Side-chain choices for a nanobody on the Rickettsia felis parvulin-like PPIase

The target is the PpiC domain of a parvulin-like peptidyl-prolyl isomerase (PPIase) from Rickettsia felis, a family of enzymes that speeds the cis-trans isomerization of peptide bonds preceding proline. The binder is a nanobody, and both chains are numbered sequentially from the first residue shown.

The site poses a mixed chemical problem. Its greasy surface comes from Ile50, Ile53, Leu61, Val62, Phe65 and Phe85, but two acids, Asp40 and Asp84, sit among these residues, and the loop around Gln60 and Val62 offers backbone hydrogen-bonding groups. A binder must bury nonpolar side chains without stranding charge, and must satisfy polar groups without losing packing.

All structures and binding outcomes here are computed from modelled interfaces; none has been measured.

Target sequence: KEQIKVAHILVKSQKEANNIKTKLSKGGNFTKLAEESSLDKASASNGGVIGYILLNQPGQLVPEFEKKAFALKVNEVSTPVKTDFGWHIIKVLE

Starting nanobody sequence: QVQLQESGGGLVQAGGSLRLSCAASGSILRDAIAGWYRQAPGKQREFVAISRGGSTDYAGSVKGRFTISRDNAKNTVYLQMNSLEPEDTAVYYCNVRDVVWTYWGQGTQVTVSA

Predicted starting complex, target first:
């Protein structure tokens, strides 16, 4: 596999990120939750999608985010990931 | 895609000042995190300064001498370097983080002579 398609939901606190993860575990729609809740407005309107990331070219994304995204299976939703922008719930779509 | 171009480096005598600029080719969001890093020969890249939503932080070795600032209208980040020491000699890199994306400049050489 040469690339992954990545989406995320950015929130202000770990508590909010845990709430998002809980809703997803109960069948919540990632796209809709991103549109409603994500602080990353550039991706929120497109269901949280940030694009395709090449697996053999690290350094495209913030390190803590990238490391988690590279470890996910397709359709897997991450545990909360902290960056300087807040807390992320990450999903690999493809 | 954002491209970053540093400028303002050069040779300066100890005790002197330089102002580095980092111009971004694309629109940087107002909330982007900008910073400066440096790498001296034979050493790993190290943190110098960061600007985040109106707050700033600095490496201990440069506090009180260096000031990071930004002009969002000009899409430019600055590093004012005062009281320069030979130990400040390095290639200085601008870094911008826009939520998940990371961008680096190619660097500008600062050389401080005794």
């Amino acid at each position: 596999k040469e690339q992954i398609k990545v989406a995320h939901i950015l929130v202000k606190s770990q508590k909010e990120a845990n709430n998002i993860k809980t809703k997803l575990s109960k069948g919540g729609n990632f796209t809709k939750l991103a549109e409603e809740s994500s602080l990353d407005k550039a991706s929120a309107s497109n269901g949280g999608v940030i694009g395709y990331i090449l697996l053999n070219q690290p350094g495209q994304l913030v390190p803590e985010f990238e490391k988690k995204a590279f470890a996910l299976k397709v359709n897997e939703v991450s545990t909360p990931v902290k960056t300087d922008f807040g807390w992320h719930i990450i999903k690999v779509l493809e | 895609q954002v491209q970053l171009q540093e400028s303002g480096g050069g040779l300066v005598q100890a005790g002197g000042s330089l102002r580095l600029s980092c111009a971004a080719s694309g629109s940087i969001l107002r909330d982007a995190i900008a910073g400066w890093y440096r790498q001296a020969p034979g050493k790993q890249r190290e943190f110098v300064a960061i600007s985040r939503g109106g707050s700033t932080d600095y490496a201990g070795s440069v506090k009180g001498r260096f000031t990071i600032s930004r002009d969002n209208a000009k899409n430019t980040v600055y590093l004012q370097m005062n009281s320069l020491e030979p130990e400040d000699t390095a290639v200085y890199y601008c870094n911008v983080r826009d939520v998940v994306w990371t961008y680096w400049g190619q660097g500008t050489q600062v050389t401080v002579s005794a």

In the starting model, the nanobody's Ile33, in CDR1, packs on Asp84 and Phe85 of the target. The rest of the listed interface is CDR3. Arg97 forms a salt bridge with Asp84, Val99 lies on Asp40 and Phe85, Val100 and Trp101 cover the greasy patch, and the backbones of Val100 and Thr102 hydrogen-bond with those of Val62 and Gln60. Each mutant below is compared with the parent sequence, meaning the best design so far.

1. The first mutant carries Val100→Tyr, in CDR3, and its predicted affinity is lower. The parent sequence therefore stays as it was. Val100 packs on the target's Ile50, Leu61 and Phe65, while its backbone pairs with that of Val62. The model does not place Tyr100 reliably, so its new contacts cannot be read. A likely reason is size: a large aromatic ring replaces a compact side chain.

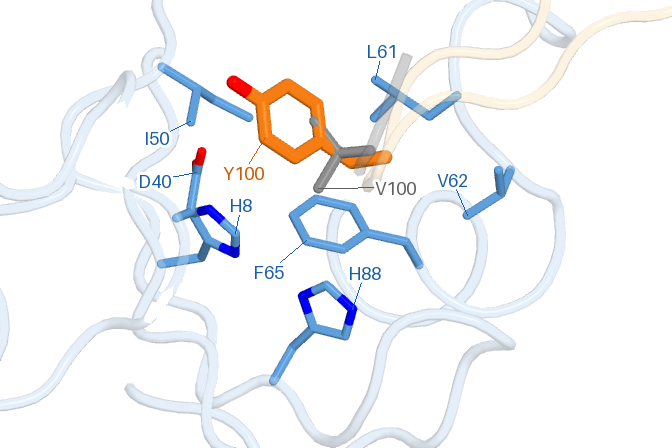
Close-up of Val100→Tyr with target residues His8, Asp40, Ile50, Leu61, Val62, Phe65 and His88; the old side chain is gray, the new one orange and the target's residues blue. Each close-up shows one of several predicted models, with close polar atoms joined by dashes; the text follows the consensus of the predictions, so the two can differ.

2. Arg97→Glu, also in CDR3, is predicted to strengthen binding, and the mutant becomes the new parent sequence. This is a surprise on paper. Arg97 forms a salt bridge with the target's Asp84, whereas Glu97 places a like charge near it; both pack on Val62 and Phe85. Elsewhere, the binder's Arg52 now packs on Asp84, and the Thr102 side chain loses its hydrogen bond to the Val62 backbone. These contacts do not explain the gain.

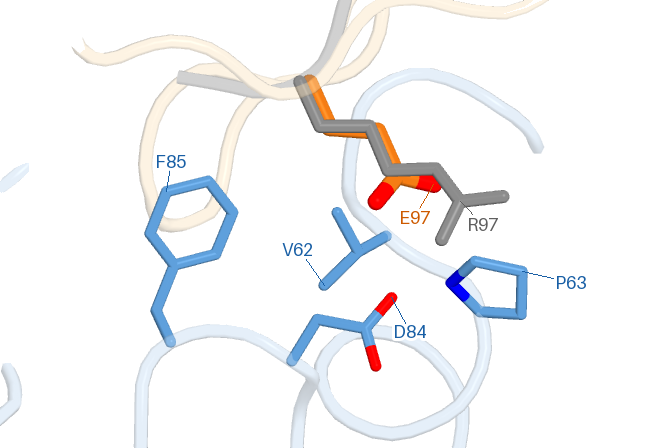
Close-up of Arg97→Glu with target residues Val62, Pro63, Asp84 and Phe85.

3. With Glu97 in place, the next substitution is Val100→Leu. Computed binding goes down sharply, and the parent sequence is kept. Val100 packs on Ile50 and Phe65 of the target and keeps its backbone pairing with Val62. Leu100 has no dependable modelled position. Leucine is as nonpolar as valine, so greasiness alone is evidently not enough; its extra length may fit poorly here.

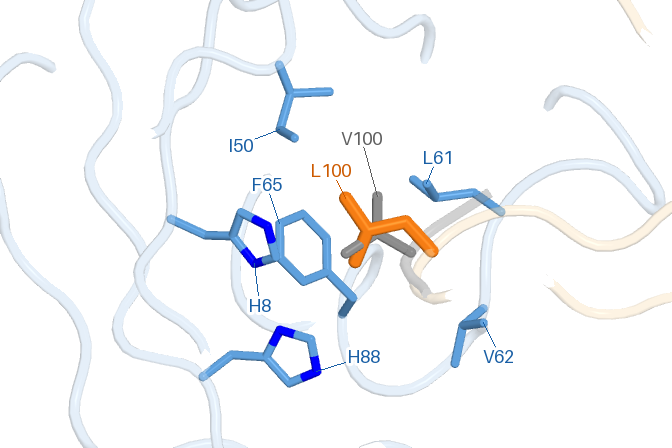
Close-up of Val100→Leu with target residues His8, Ile50, Leu61, Val62, Phe65 and His88.

4. Val99→Asn changes the neighbouring CDR3 residue, with a large predicted loss, so the parent sequence is unchanged. Val99 rests against the target's Asp40 and Phe85. The modelled placement of Asn99 is too uncertain to interpret. The plausible cause is polarity, since an amide replaces a nonpolar side chain that had packed on an aromatic ring.

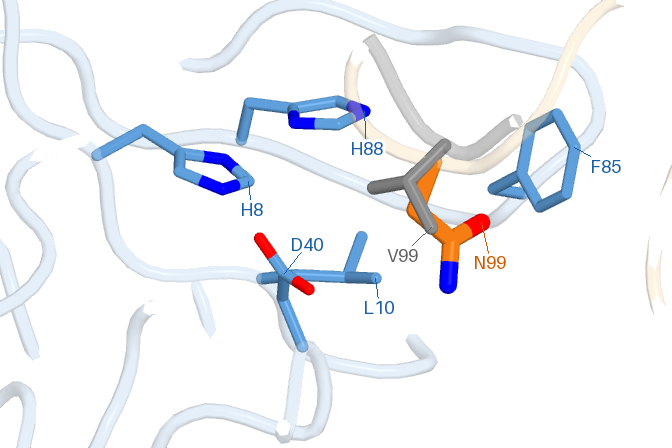
Close-up of Val99→Asn, with the variant laid onto the earlier design's pose and target residues His8, Leu10, Asp40, Phe85 and His88.

5. Val99→Ile is predicted to be essentially neutral, and the parent sequence stays in place. Ile99 packs on the same two target residues as Val99 did, Asp40 and Phe85. The natural inference is that one more carbon on a similarly branched, nonpolar side chain leaves the chemistry of this contact much as it was.

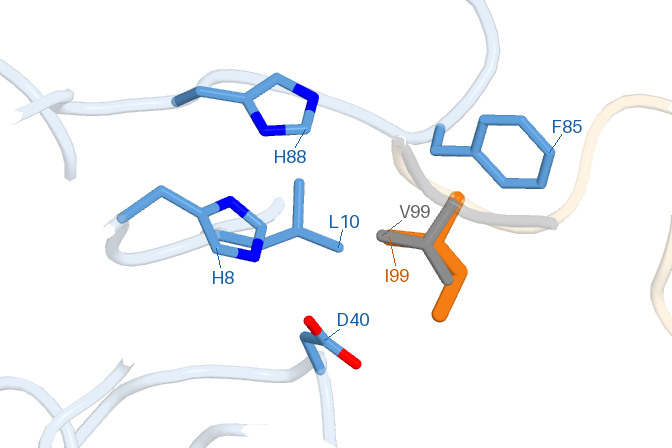
Close-up of Val99→Ile with target residues His8, Leu10, Asp40, Phe85 and His88.

6. Thr102→Ser, near the end of CDR3, is predicted to be beneficial, and Ser102 enters the parent sequence. The backbone hydrogen bond with the target's Gln60 survives. Thr102 had packed on Gln60, Leu61 and Val62, while Ser102 touches only Leu61. Fewer contacts accompany better computed binding, so the contact list does not account for the result; serine's smaller size may relieve some crowding.

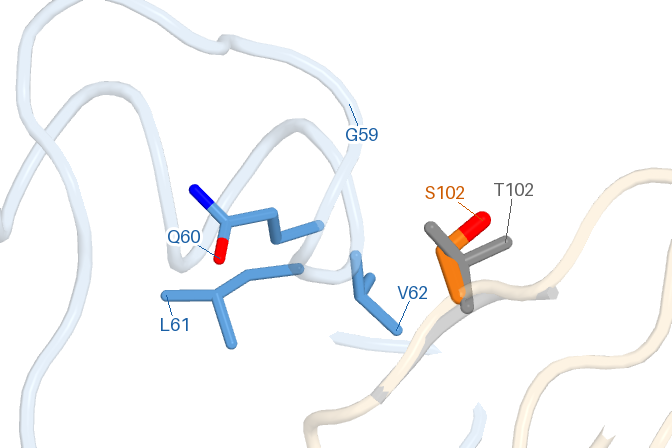
Close-up of Thr102→Ser with target residues Gly59, Gln60, Leu61 and Val62.

7. Ile33→Asn moves attention to CDR1. Predicted affinity is higher, and the mutant is the next parent sequence, now with Asn33, Glu97 and Ser102. Ile33 packs on the target's Asp84 and Phe85. Asn33 keeps the contact with Phe85 and makes a hydrogen bond to Asp84. A polar amide is probably a better partner for the acid than a purely nonpolar side chain.

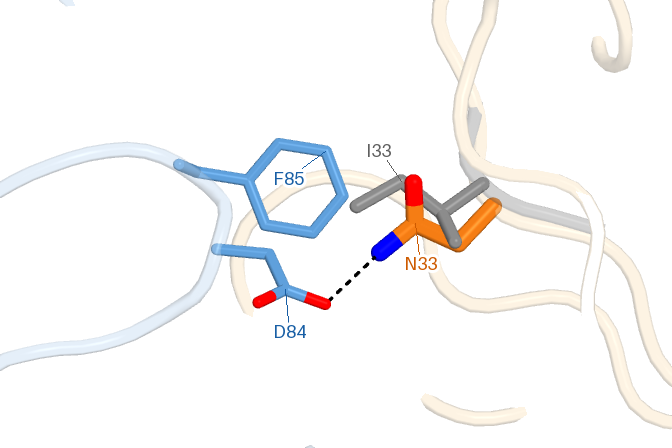
Close-up of Ile33→Asn with target residues Asp84 and Phe85.

8. Asp98→Tyr, in CDR3, leaves computed binding about where it was, and the parent sequence is retained. Asp98 only grazes the target's Phe85, and Tyr98 does no more. An acid has become a large aromatic residue, yet the side chain appears to sit too far out at the margin for the exchange to matter.

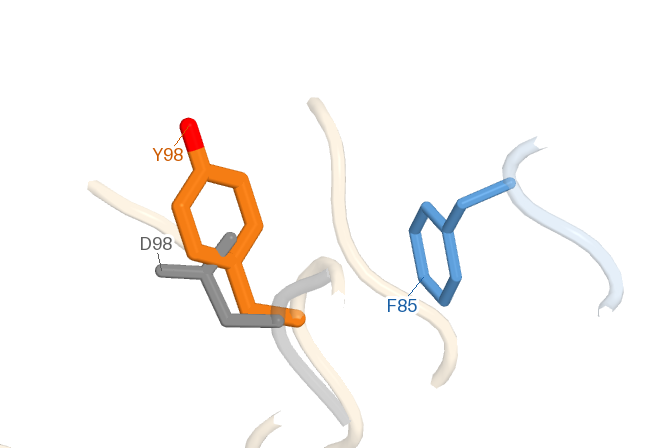
Close-up of Asp98→Tyr with target residue Phe85.

9. Ala34→Val, in CDR1 beside Asn33, is likewise predicted to make no real difference, so the parent sequence carries on. Neither Ala34 nor Val34 has a lasting contact with the target. The one recorded shift is indirect: the binder's Arg52 now packs on Asp84. With no direct role at the interface, position 34 offers little for a modest size change to act on.

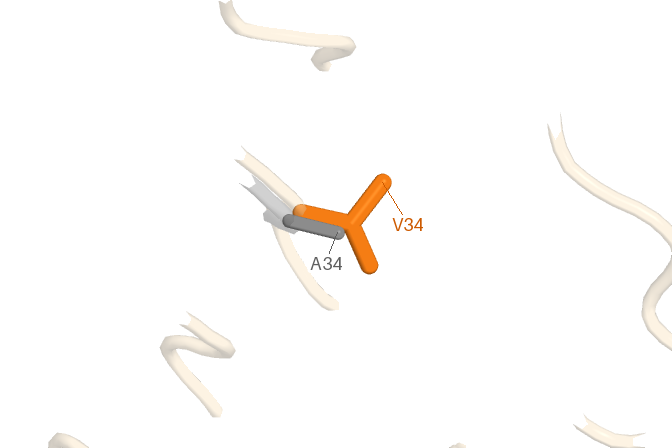
Close-up of Ala34→Val; no target residue is close enough to be drawn.

10. Val99→Asp returns to the middle of CDR3 and is predicted to be strongly deleterious; the parent sequence is not replaced. In this parent, Val99 packs on the target's Asp40. The model gives no clear position for Asp99. A negative side chain next to Asp40 would probably meet repulsion, as well as giving up the nonpolar character of valine.

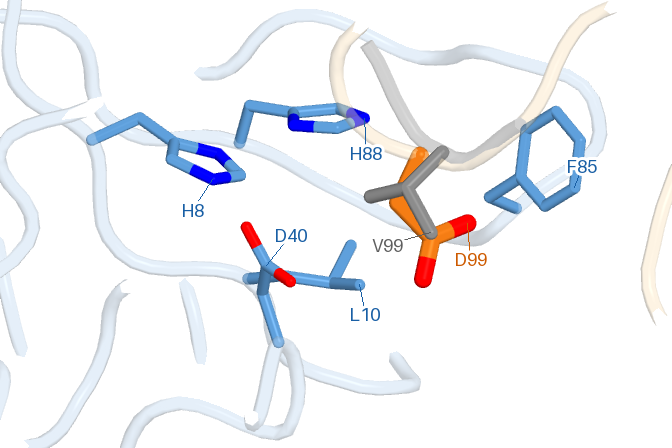
Close-up of Val99→Asp, with the variant laid onto the earlier design's pose and target residues His8, Leu10, Asp40, Phe85 and His88.

11. Val100→Arg is predicted to weaken binding greatly, and the parent sequence holds. Val100 packs on His8, Ile50 and Phe65 of the target and pairs through its backbone with Val62. Arg100 gains a salt bridge with Asp40 but retains only the Ile50 packing, and the backbone pairing is gone. The binder's Trp101 also loses its contact with Ile50. One new charge pair apparently does not repay the loss of nonpolar packing and backbone bonding.

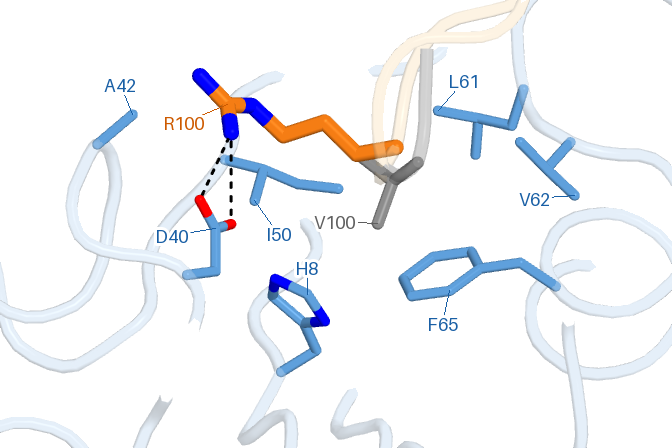
Close-up of Val100→Arg with target residues His8, Asp40, Ala42, Ile50, Leu61, Val62 and Phe65.

12. Val99→Ile appears again, now alongside Asn33 and Ser102, and predicted affinity is once more nearly unchanged. The parent sequence keeps Val99. Both valine and isoleucine pack on the target's Asp40 here. The two backgrounds agree, which suggests that position 99 accepts either of these branched nonpolar side chains.

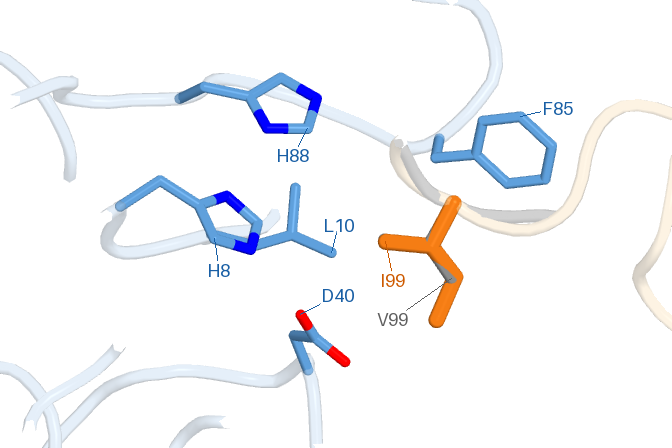
Close-up of Val99→Ile with target residues His8, Leu10, Asp40, Phe85 and His88.

13. Asn33→Arg gives a predicted loss, so Asn33 remains in the parent sequence. Asn33 hydrogen-bonds to the target's Asp84 and packs on Phe85. Arg33 forms a salt bridge with Asp84 but drops Phe85. Meanwhile, the binder's Arg52 loses its own salt bridge with Asp84, though its side chain hydrogen-bonds to that residue's backbone and packs on Phe85. The new arginine seems to take over an existing charge pairing, not add to it.

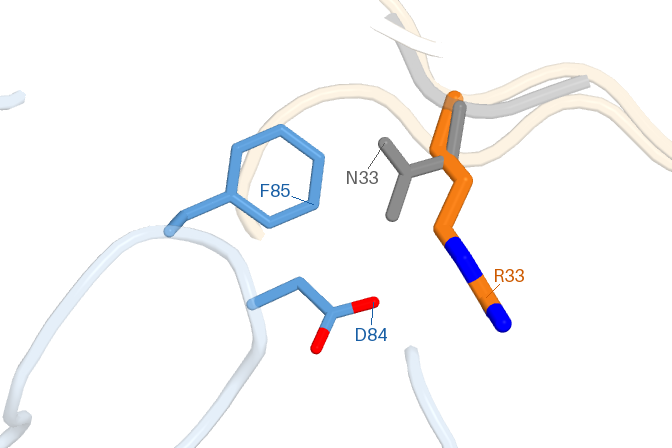
Close-up of Asn33→Arg with target residues Asp84 and Phe85.

14. Ser102→Gly lowers computed binding, and the parent sequence is kept. The backbone hydrogen bond with the target's Gln60 persists, but the packing of Ser102 on Leu61 disappears. Arg52 of the binder gains packing on Asp84, without an overall benefit. Removing the side chain probably costs a small but useful contact, and glycine may also make the loop more flexible.

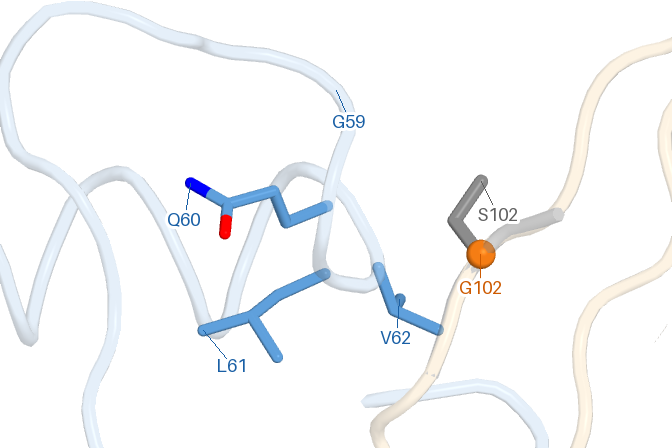
Close-up of Ser102→Gly with target residues Gly59, Gln60, Leu61 and Val62.

15. Ser102→Asp is predicted to be deleterious, and the parent sequence does not change. Asp102 keeps the backbone bond with the target's Gln60 and the packing on Leu61, and it adds Val62. More contact does not mean better binding here. The likely penalty is a negative charge set against two nonpolar side chains.

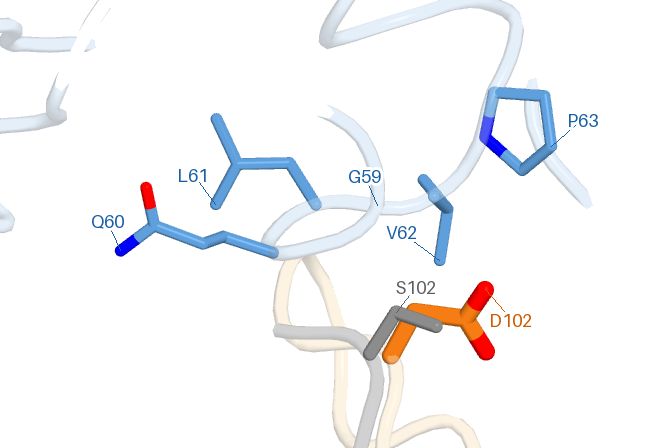
Close-up of Ser102→Asp with target residues Gly59, Gln60, Leu61, Val62 and Pro63.

16. Ser102→His brings a large drop in predicted affinity, leaving Ser102 in the parent sequence. The backbone bond with Gln60 is again intact, and His102 packs on the target's Leu61, Val62 and Pro63, where Ser102 touches Leu61 alone. The bulk of the ring is a reasonable suspect, although the contacts themselves show no loss.

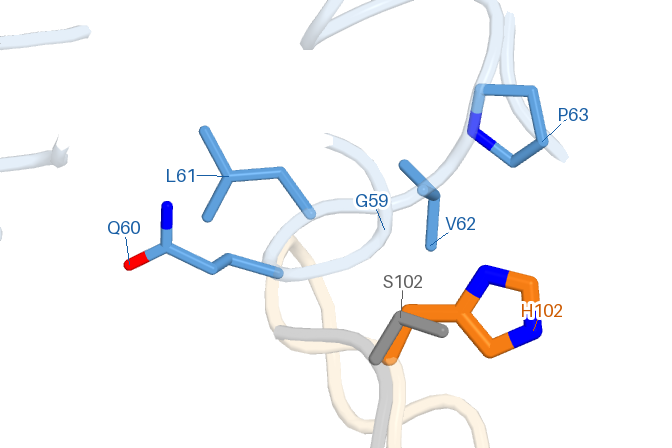
Close-up of Ser102→His with target residues Gly59, Gln60, Leu61, Val62 and Pro63.

17. Ser102→Leu is predicted to weaken binding, and the parent sequence stands. Leu102 preserves both the backbone bond with the target's Gln60 and the packing on Leu61. The recorded loss is next door but one, where the binder's Val100 no longer packs on His8. A larger side chain at 102 may disturb that neighbouring contact.

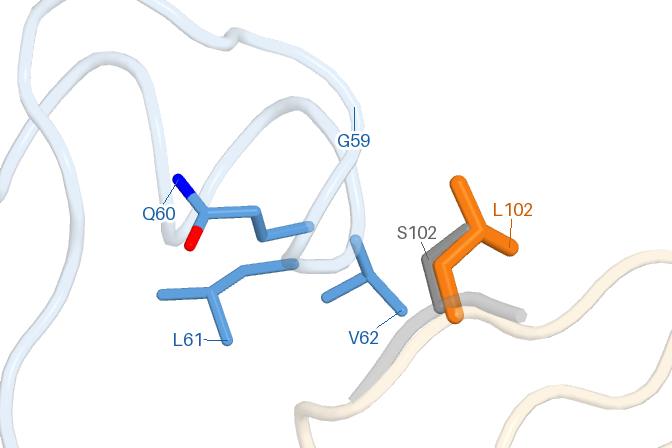
Close-up of Ser102→Leu with target residues Gly59, Gln60, Leu61 and Val62.

The best design overall is therefore the parent sequence carrying Ile33→Asn/Arg97→Glu/Thr102→Ser. Its predicted affinity is far higher than that of the starting nanobody, and its interface is modelled with confidence.

Final nanobody sequence: QVQLQESGGGLVQAGGSLRLSCAASGSILRDANAGWYRQAPGKQREFVAISRGGSTDYAGSVKGRFTISRDNAKNTVYLQMNSLEPEDTAVYYCNVEDVVWSYWGQGTQVTVSA

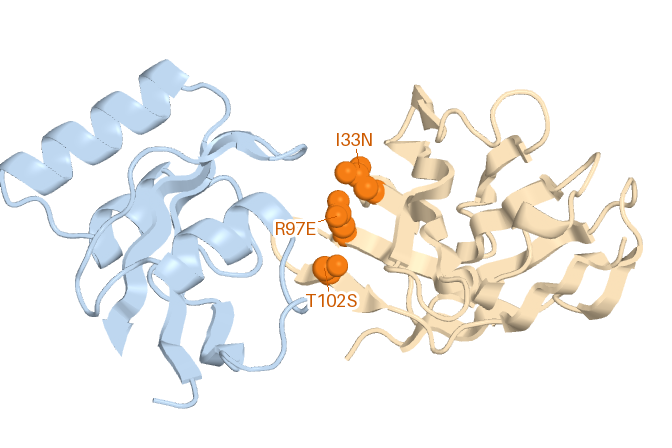
The whole final complex, with the target pale blue, the binder pale orange and the side chains that differ from the start shown as orange spheres.

What this target wants from a binder, as far as the predictions go, is a compact nonpolar core with carefully matched polar edges. CDR3 carries most of the interface. At position 100 they favor valine, which packs on His8, Ile50 and Phe65 while its backbone pairs with Val62; tyrosine, leucine and arginine all fare worse, so avoid extra bulk or charge there. Position 99, against Asp40, calls for a branched nonpolar side chain: valine and isoleucine are interchangeable, while asparagine and aspartate are heavily penalized. Trp101 covers Ile50, Ile53 and Leu61, but no direct substitution tests it.

Position 102 favors serine, small but not absent. Threonine, glycine, aspartate and leucine are all predicted to be worse, and histidine much worse, even though the backbone bond with Gln60 persists in every case. Counting contacts is thus a poor guide at this position.

Around Asp84, the predictions favor a polar, uncharged asparagine at position 33, which also reaches Phe85, with Arg52 supplying the salt bridge. A second arginine, at 33, does not help. Glutamate at 97 is favored over arginine despite its like charge near Asp84; treat that as an observation without a clear mechanism, not as a rule to place acids beside acids. Positions 34 and 98 tolerate the changes tried, so they are weak places to look for affinity.